Editing a nanobody against a DUF2750 domain-containing protein

The target is a DUF2750 domain-containing protein from Salinisphaeraceae, and the binder is a nanobody.

Target sequence: MDDTENANTRAERFLREAADNQQVWGLTDGDGWAVCGDDDITTVVLWSQRPEAEAALPRFPGYATAAIEFVTLVEAILPALARHGVWVGANLTPELAGLDLDPEELRAALQDSRS

Starting binder sequence: QVQLQESGGGLVQAGGSLRLSCAASGNISSLVIMGWYRQAPGKERELVASILLSGRPTYADSVKGRFTISRDNAKNTVYLQMNSLKPEDTAVYYCAADDRLLFDLDLSNPSTVRYWGQGTQVTVSS

The predicted pose of the binder on its target:
Amino acid sequence: MDDTENANTRAERFLREAADNQQVWGLTDGDGWAVCGDDDITTVVLWSQRPEAEAALPRFPGYATAAIEFVTLVEAILPALARHGVWVGANLTPELAGLDLDPEELRAALQDSRS
Amino acid sequence: QVQLQESGGGLVQAGGSLRLSCAASGNISSLVIMGWYRQAPGKERELVASILLSGRPTYADSVKGRFTISRDNAKNTVYLQMNSLKPEDTAVYYCAADDRLLFDLDLSNPSTVRYWGQGTQVTVSS
């Protein structure tokens, strides 16, 4: 019964590894980024490591992993998500479990992890 | 696997109003963007209005101030309230939607749009 604790460590690892790797991984079909959601929240799915993104591919037929540069994530994608009302699932499990992160809060946290 | 069904079209006199509805059904979790295109006889299909999941709308210049787009996210339904209709608004109106975060971040490129309705005729008589 430690789902919130486990989800927190996945989110913290996303922040650290996105900064270390200077990239993250999303899923694309060539025209856009994959999203998932529950009752109230639509979430773009991103991972700090490619193999973890690949583990989610069975849930997204027709998609492939694609790298997103850290600068592109912070300066373009996260502001666009905020405008759309879309959240971020960072380092979700292959079953797509984890926290839904506010894109403005995530952007601020990523900017801090640079230093 | 997502189907869009328009309703609300018809014949109306110039200056009148119509309200279009488009309901999405099928195996979807969320539609990131929804909108309306129209195609008049002999013309290219053109974007009329689009609306983001957040409720932020965009309008073609030709309809600003006359048309209002809105959406009900719980029902995956988009609406187009069309007021002060003119004969040049006569067209088949198509619902459009996408369940991805499009690279263009809008519906302006019809070739990337994943889901289309069958269209509903709007005829504005003078």

Every structure and outcome below is a prediction model's view of the interface; none was measured in a laboratory.

The first step took the starting binder as the working design and made one edit, L102I. L102 sat in CDR3, where it made only light contact with the target's D31 and G32. L102I was predicted to yield a binder that gripped the target far less firmly than the working design, so the edit was dropped. The model found no placement it trusted for the variant, I102 included. Leucine and isoleucine are alike in size and greasiness, and the contacts do not explain so large a loss.

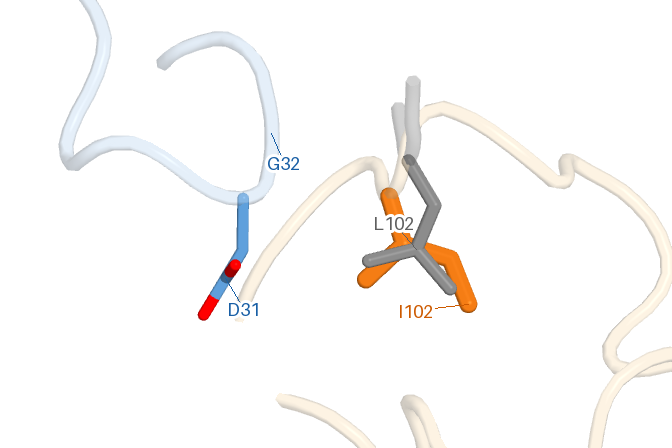
L102I in CDR3, with the old side chain in gray, the new one in orange and the target's D31 and G32 in blue. Here and below, any dashes link polar atoms that lie close in one sampled model; only those that persist from model to model count as bonds in the text.

The second step joined two CDR3 edits, F103Y + L105Y. F103 packed against the target's G30, D31, G32 and W33 and paired backbone to backbone with D31. L105 packed on A80 and H84 of the target, and its backbone hydrogen-bonded to H84. After F103Y + L105Y, the binder showed a predicted loss in affinity relative to the working design, which stayed as it was. Y103 kept its old contacts and added a hydrogen bond to the target's T28, but Y105 lost the backbone bond to H84. The pose also shifted, costing the binder's S30 its contacts with T42. Those losses may have outweighed the new bond, though the pair cannot be separated here.

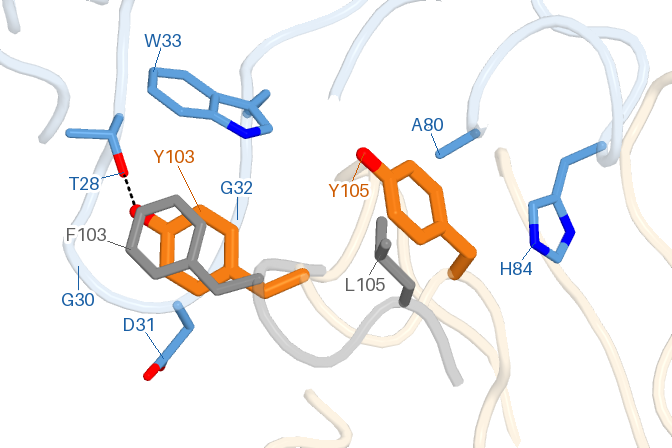
F103Y and L105Y beside the target's T28, G30, D31, G32, W33, A80 and H84.

The third step returned to position 102 with L102T, again replacing a leucine that only brushed the target's D31 and G32. I'd call L102T a clear loser for binding the target, as the prediction put it far behind the working design, which was kept. Once more no dependable pose emerged. Threonine is smaller and more polar than leucine, but with so little contact at stake, the interface gives no firm reason.

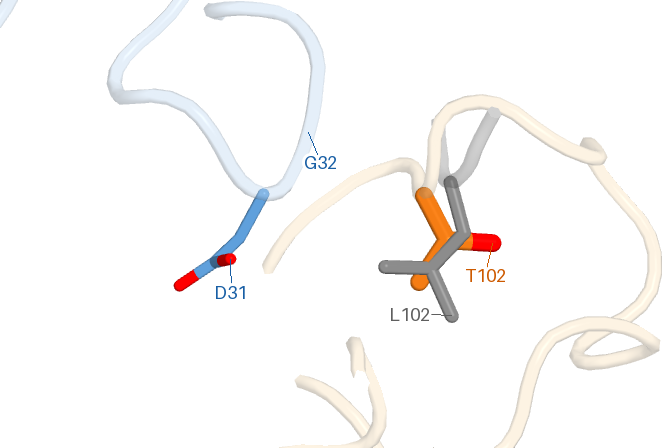
L102T beside the target's D31 and G32.

The fourth step was L53K + F103Y. L53, in CDR2, packed on the target's T42; F103 held the same contacts with G30 to W33 as before. L53K + F103Y was predicted to yield a binder that gripped the target less firmly than the working design, and it was not carried forward. K53 hydrogen-bonded to the backbone of the target's D38, and Y103 again reached T28. Meanwhile, the binder's S30 lost T42 and its V32 lost V35. A positive charge should suit the acidic stretch D38 to D40, so the loss may lie in those CDR1 contacts.

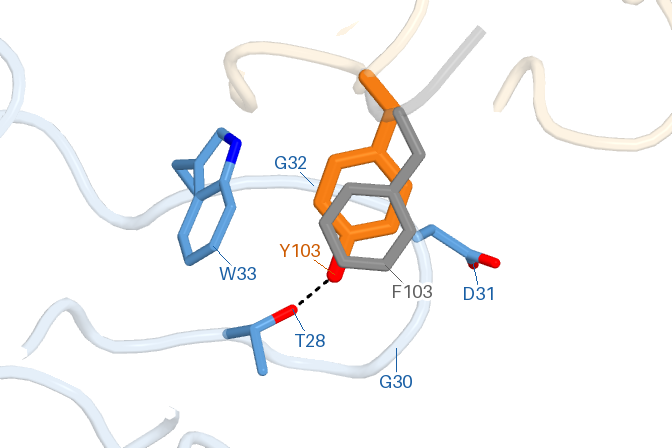
F103Y beside the target's T28, G30, D31, G32 and W33.

The fifth step made four edits: S29F + S30N + L53K + L102P. In CDR1, S29 lightly touched the target's G37, while S30 packed on T42 and hydrogen-bonded to it. L53 also packed on T42, and L102 grazed D31 and G32. After these edits, the binder showed a large predicted loss in affinity relative to the working design, which remained in place. No reliable pose came back, so there were no new contacts to read. The bulk of F29 may have fitted poorly, but nothing isolates it from the other three edits.

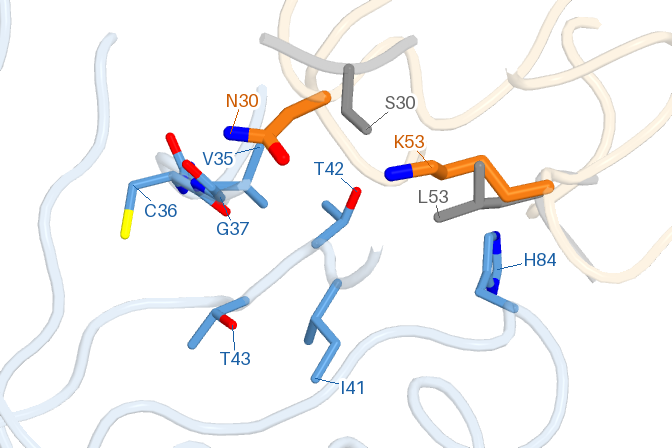
L53K and S30N, laid onto the earlier design's pose, near the target's V35, C36, G37, I41, T42, T43 and H84.

The sixth step was L53P + L105H. L53 packed on the target's T42, and L105 covered A80 and H84 while its backbone bonded to H84. I'd call L53P + L105H a loser for binding the target, predicted to fall far short of the working design, which stood. The model could not place the variant with confidence. Histidine is more polar than leucine and may suit A80 less well, but P53 could equally be at fault.

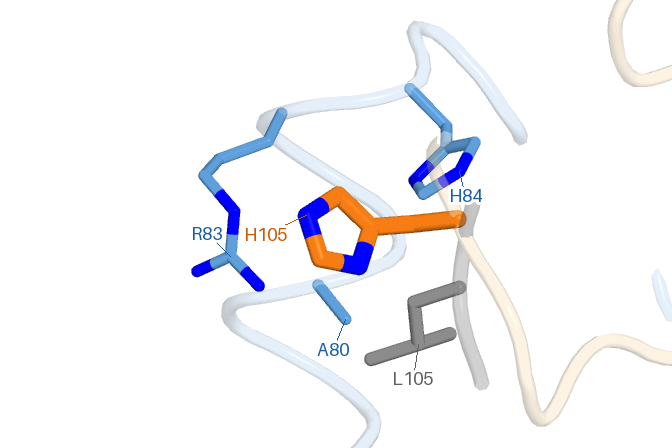
L105H, laid onto the earlier design's pose, near the target's A80, R83 and H84.

The seventh step was S54D + F103I. S54, in CDR2, hydrogen-bonded to the backbone of the target's R83, paired backbone to backbone with H84 and packed on it. F103 lay across G30, D31, G32 and W33. S54D + F103I was predicted to yield a binder that gripped the target far less firmly than the working design, so neither edit was kept. No trustworthy interface was returned. I103 lacks the aromatic ring that had faced W33, a likely part of the trouble, though D54 changed at the same time.

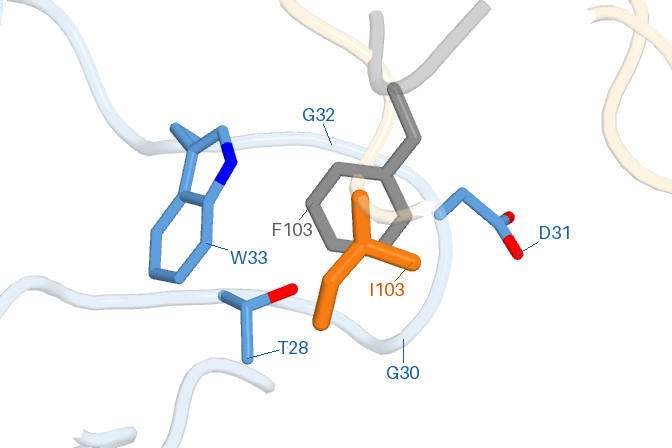
F103I beside the target's T28, G30, D31, G32 and W33.

The eighth step was S30N + L53K + R56Y + F103Y, all made on the starting binder. S30 bonded to and packed on the target's T42, and L53 packed on T42 too. R56, in CDR2, packed on R83 despite the like charges, and F103 covered G30 to W33. After these edits, the binder showed a large predicted gain in affinity over the working design and took its place. Y56 packed on R83 and H84, K53 bonded to the backbone of D38 and packed on D39, D40 and I41, and Y103 bonded to T28. N30 kept only light contacts. K53 and Y103 had fallen short together earlier, so N30, Y56 or the combination probably mattered; relief of the charge clash at R83 is one plausible reason.

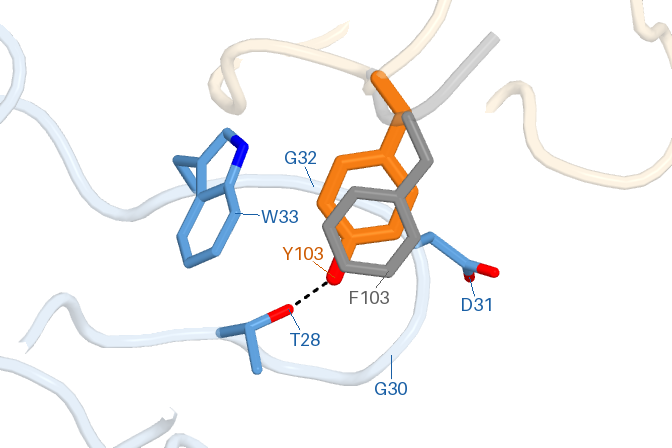
F103Y beside the target's T28, G30, D31, G32 and W33.

The ninth step, made on that four-edit design, was L102Y. L102 now packed on the target's D31. I'd call L102Y a winner for binding the target, since it was predicted to do better than the working design, and it was carried forward. Yet Y102 touched D31 and G32 only lightly. Elsewhere, the binder's L105 gained contact with L81, while L101 lost V86 and Y103 lost G30. These mixed changes do not explain the gain.

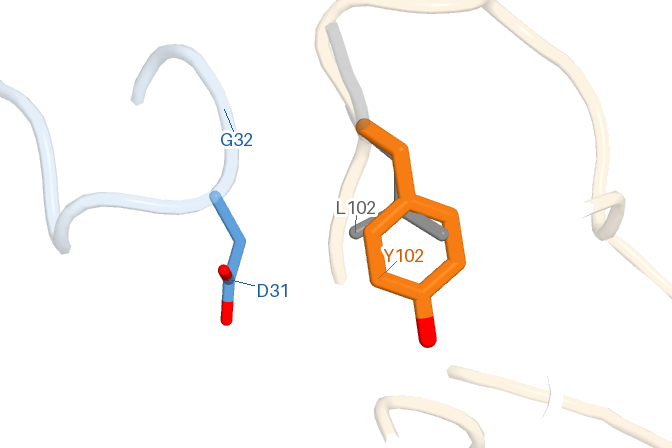
L102Y beside the target's D31 and G32.

The tenth step was Y103V. Y103 hydrogen-bonded to the target's T28, paired through its backbone with D31 and packed on D31, G32 and W33. Y103V was predicted to yield a binder that gripped the target far less firmly than the working design, so Y103 was retained. No confident placement survived. Valine has neither the aromatic ring nor the hydroxyl group, which probably left this patch poorly filled.

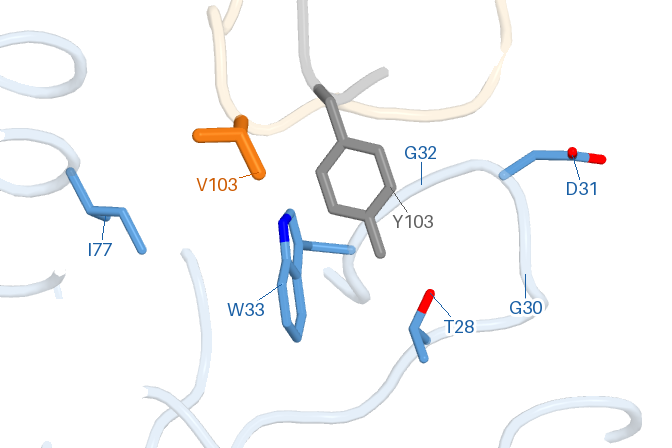
Y103V near the target's T28, G30, D31, G32, W33 and I77.

The eleventh step was L52R + K53S + L105N + T112G. L52, in CDR2, packed on the target's H84; K53 bonded to the backbone of D38 and packed on D40; L105 covered A80, L81 and H84; and T112, in CDR3, packed on D31. After these edits, the binder showed a large predicted loss in affinity relative to the working design, which was left unchanged. The variant had no dependable pose. Polar side chains replaced two greasy ones, and a positive charge near acidic residues vanished; either could have hurt, but the edits came together.

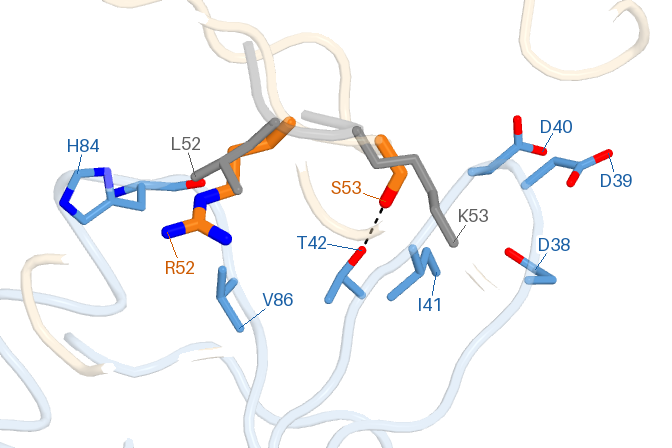
K53S and L52R near the target's D38, D39, D40, I41, T42, H84 and V86.

The twelfth step was Y56T + Y103L. Y56 packed on the target's R83 and H84, while Y103 held T28, D31, G32 and W33. I'd call Y56T + Y103L a loser for binding the target, with a prediction far below the working design, which was kept. Again the model committed to no pose. Both edits removed an aromatic ring from the interface, a probable cause, though their shares cannot be told apart.

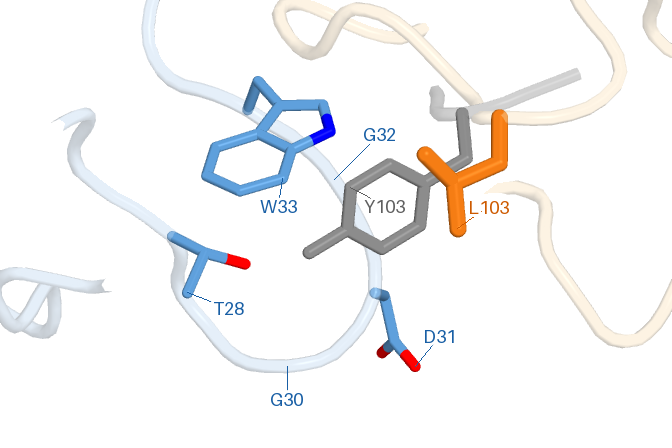
Y103L beside the target's T28, G30, D31, G32 and W33.

The thirteenth step was L105Y + D106T. L105 packed on the target's A80, L81 and H84; its CDR3 neighbor D106 had no steady contact with the target. L105Y + D106T was predicted to yield a binder that gripped the target more firmly than the working design, and both edits were carried forward. Y105 covered the same three residues, and T106 still touched nothing steadily. Y102 now packed on D31, while the binder's R100 lost its salt bridge there. Tyrosine's larger aromatic surface may have helped, but D106T was not tested apart.

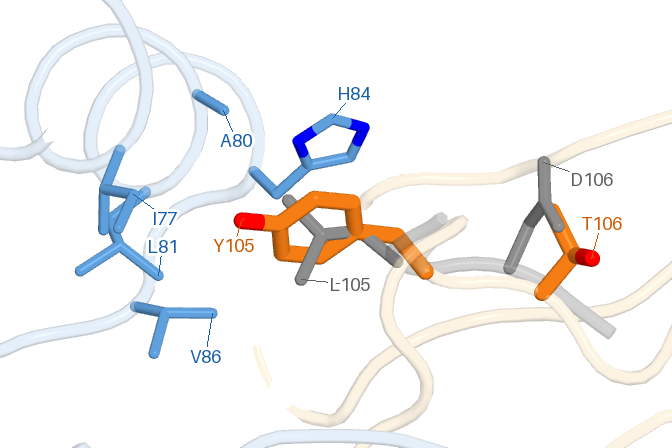
L105Y and D106T near the target's I77, A80, L81, H84 and V86.

The fourteenth step was K53Y + Y103Q. K53 bonded to the backbone of the target's D38 and packed on D39, D40 and I41; Y103 held T28, D31, G32 and W33. After K53Y + Y103Q, the binder showed a large predicted loss in affinity relative to the working design, and the edits were set aside. No credible pose was found. The pair gave up a positive charge beside acidic residues and an aromatic ring beside W33, and either loss could be responsible.

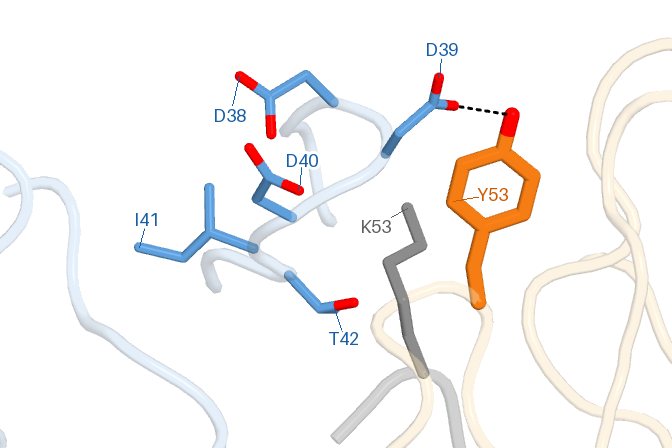
K53Y near the target's D38, D39, D40, I41 and T42.

The fifteenth step was L52T, replacing the CDR2 leucine that packed on the target's H84. I'd call L52T a loser for binding the target, predicted to be far worse than the working design, which held its place. T52 made only slight contact with H84. Threonine is smaller and less greasy, so it probably covered the histidine less well.

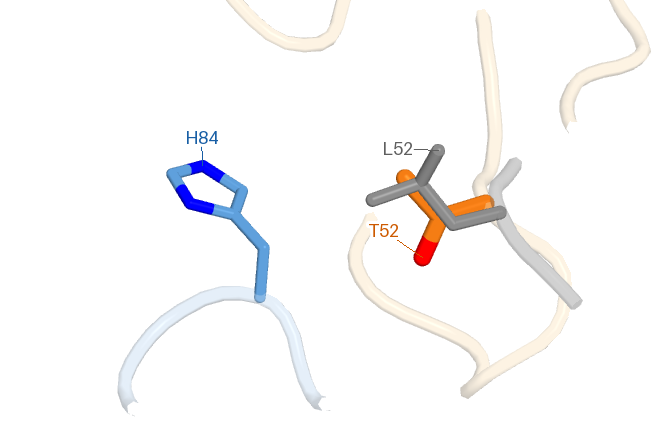
L52T beside the target's H84.

The sixteenth step was Y105V, at the CDR3 position packed on the target's A80, L81 and H84. Y105V was predicted to yield a binder that gripped the target far less firmly than the working design, so Y105 stayed. The model gave no pose worth trusting. Valine is smaller and has no ring, and it probably left much of that helical patch uncovered.

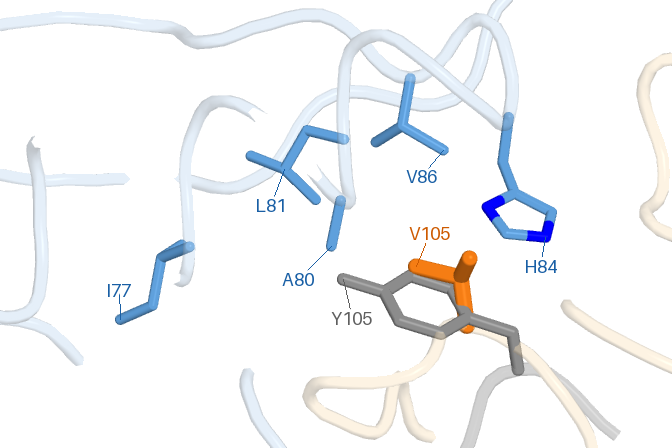
Y105V near the target's I77, A80, L81, H84 and V86.

The best design overall was therefore the one from the thirteenth step. It carries S30N, L53K, R56Y, L102Y, F103Y, L105Y and D106T, and is predicted to bind far better than the starting binder.

Best binder sequence: QVQLQESGGGLVQAGGSLRLSCAASGNISNLVIMGWYRQAPGKERELVASILKSGYPTYADSVKGRFTISRDNAKNTVYLQMNSLKPEDTAVYYCAADDRLYYDYTLSNPSTVRYWGQGTQVTVSS

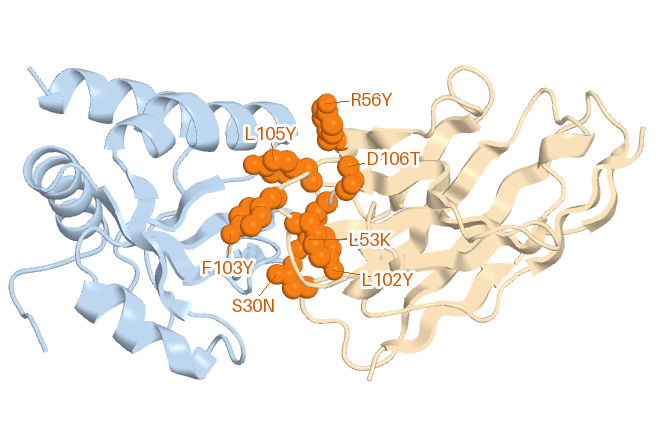
The whole complex, with the target in pale blue, the binder in pale orange and the side chains that differ from the start as orange spheres.

For this target, the predictions favor a binder with an aromatic residue at 103, set against D31, G32 and W33. Tyrosine there also reaches T28; valine alone failed badly, and isoleucine, leucine and glutamine failed in company. At 105, the predictions favor a broad side chain over A80, L81 and H84. Leucine served, tyrosine came with a gain once the other edits were in place, and valine did poorly.

In CDR2, position 52 wants a greasy side chain on H84, as the loss with threonine suggests. Lysine at 53 suits the acidic run D38 to D40, although it succeeded only in company. Tyrosine at 56 avoids setting a positive charge against R83, but its own share of the gain is unproven. Position 102 favored tyrosine and tolerated neither isoleucine nor threonine, for reasons the contacts leave open. R100, which keeps a salt bridge to D29, was never varied, so keeping it is a sensible default rather than a tested lesson. Above all, the predictions advise against small or polar replacements at 52 and 105, and against giving up the ring at 103.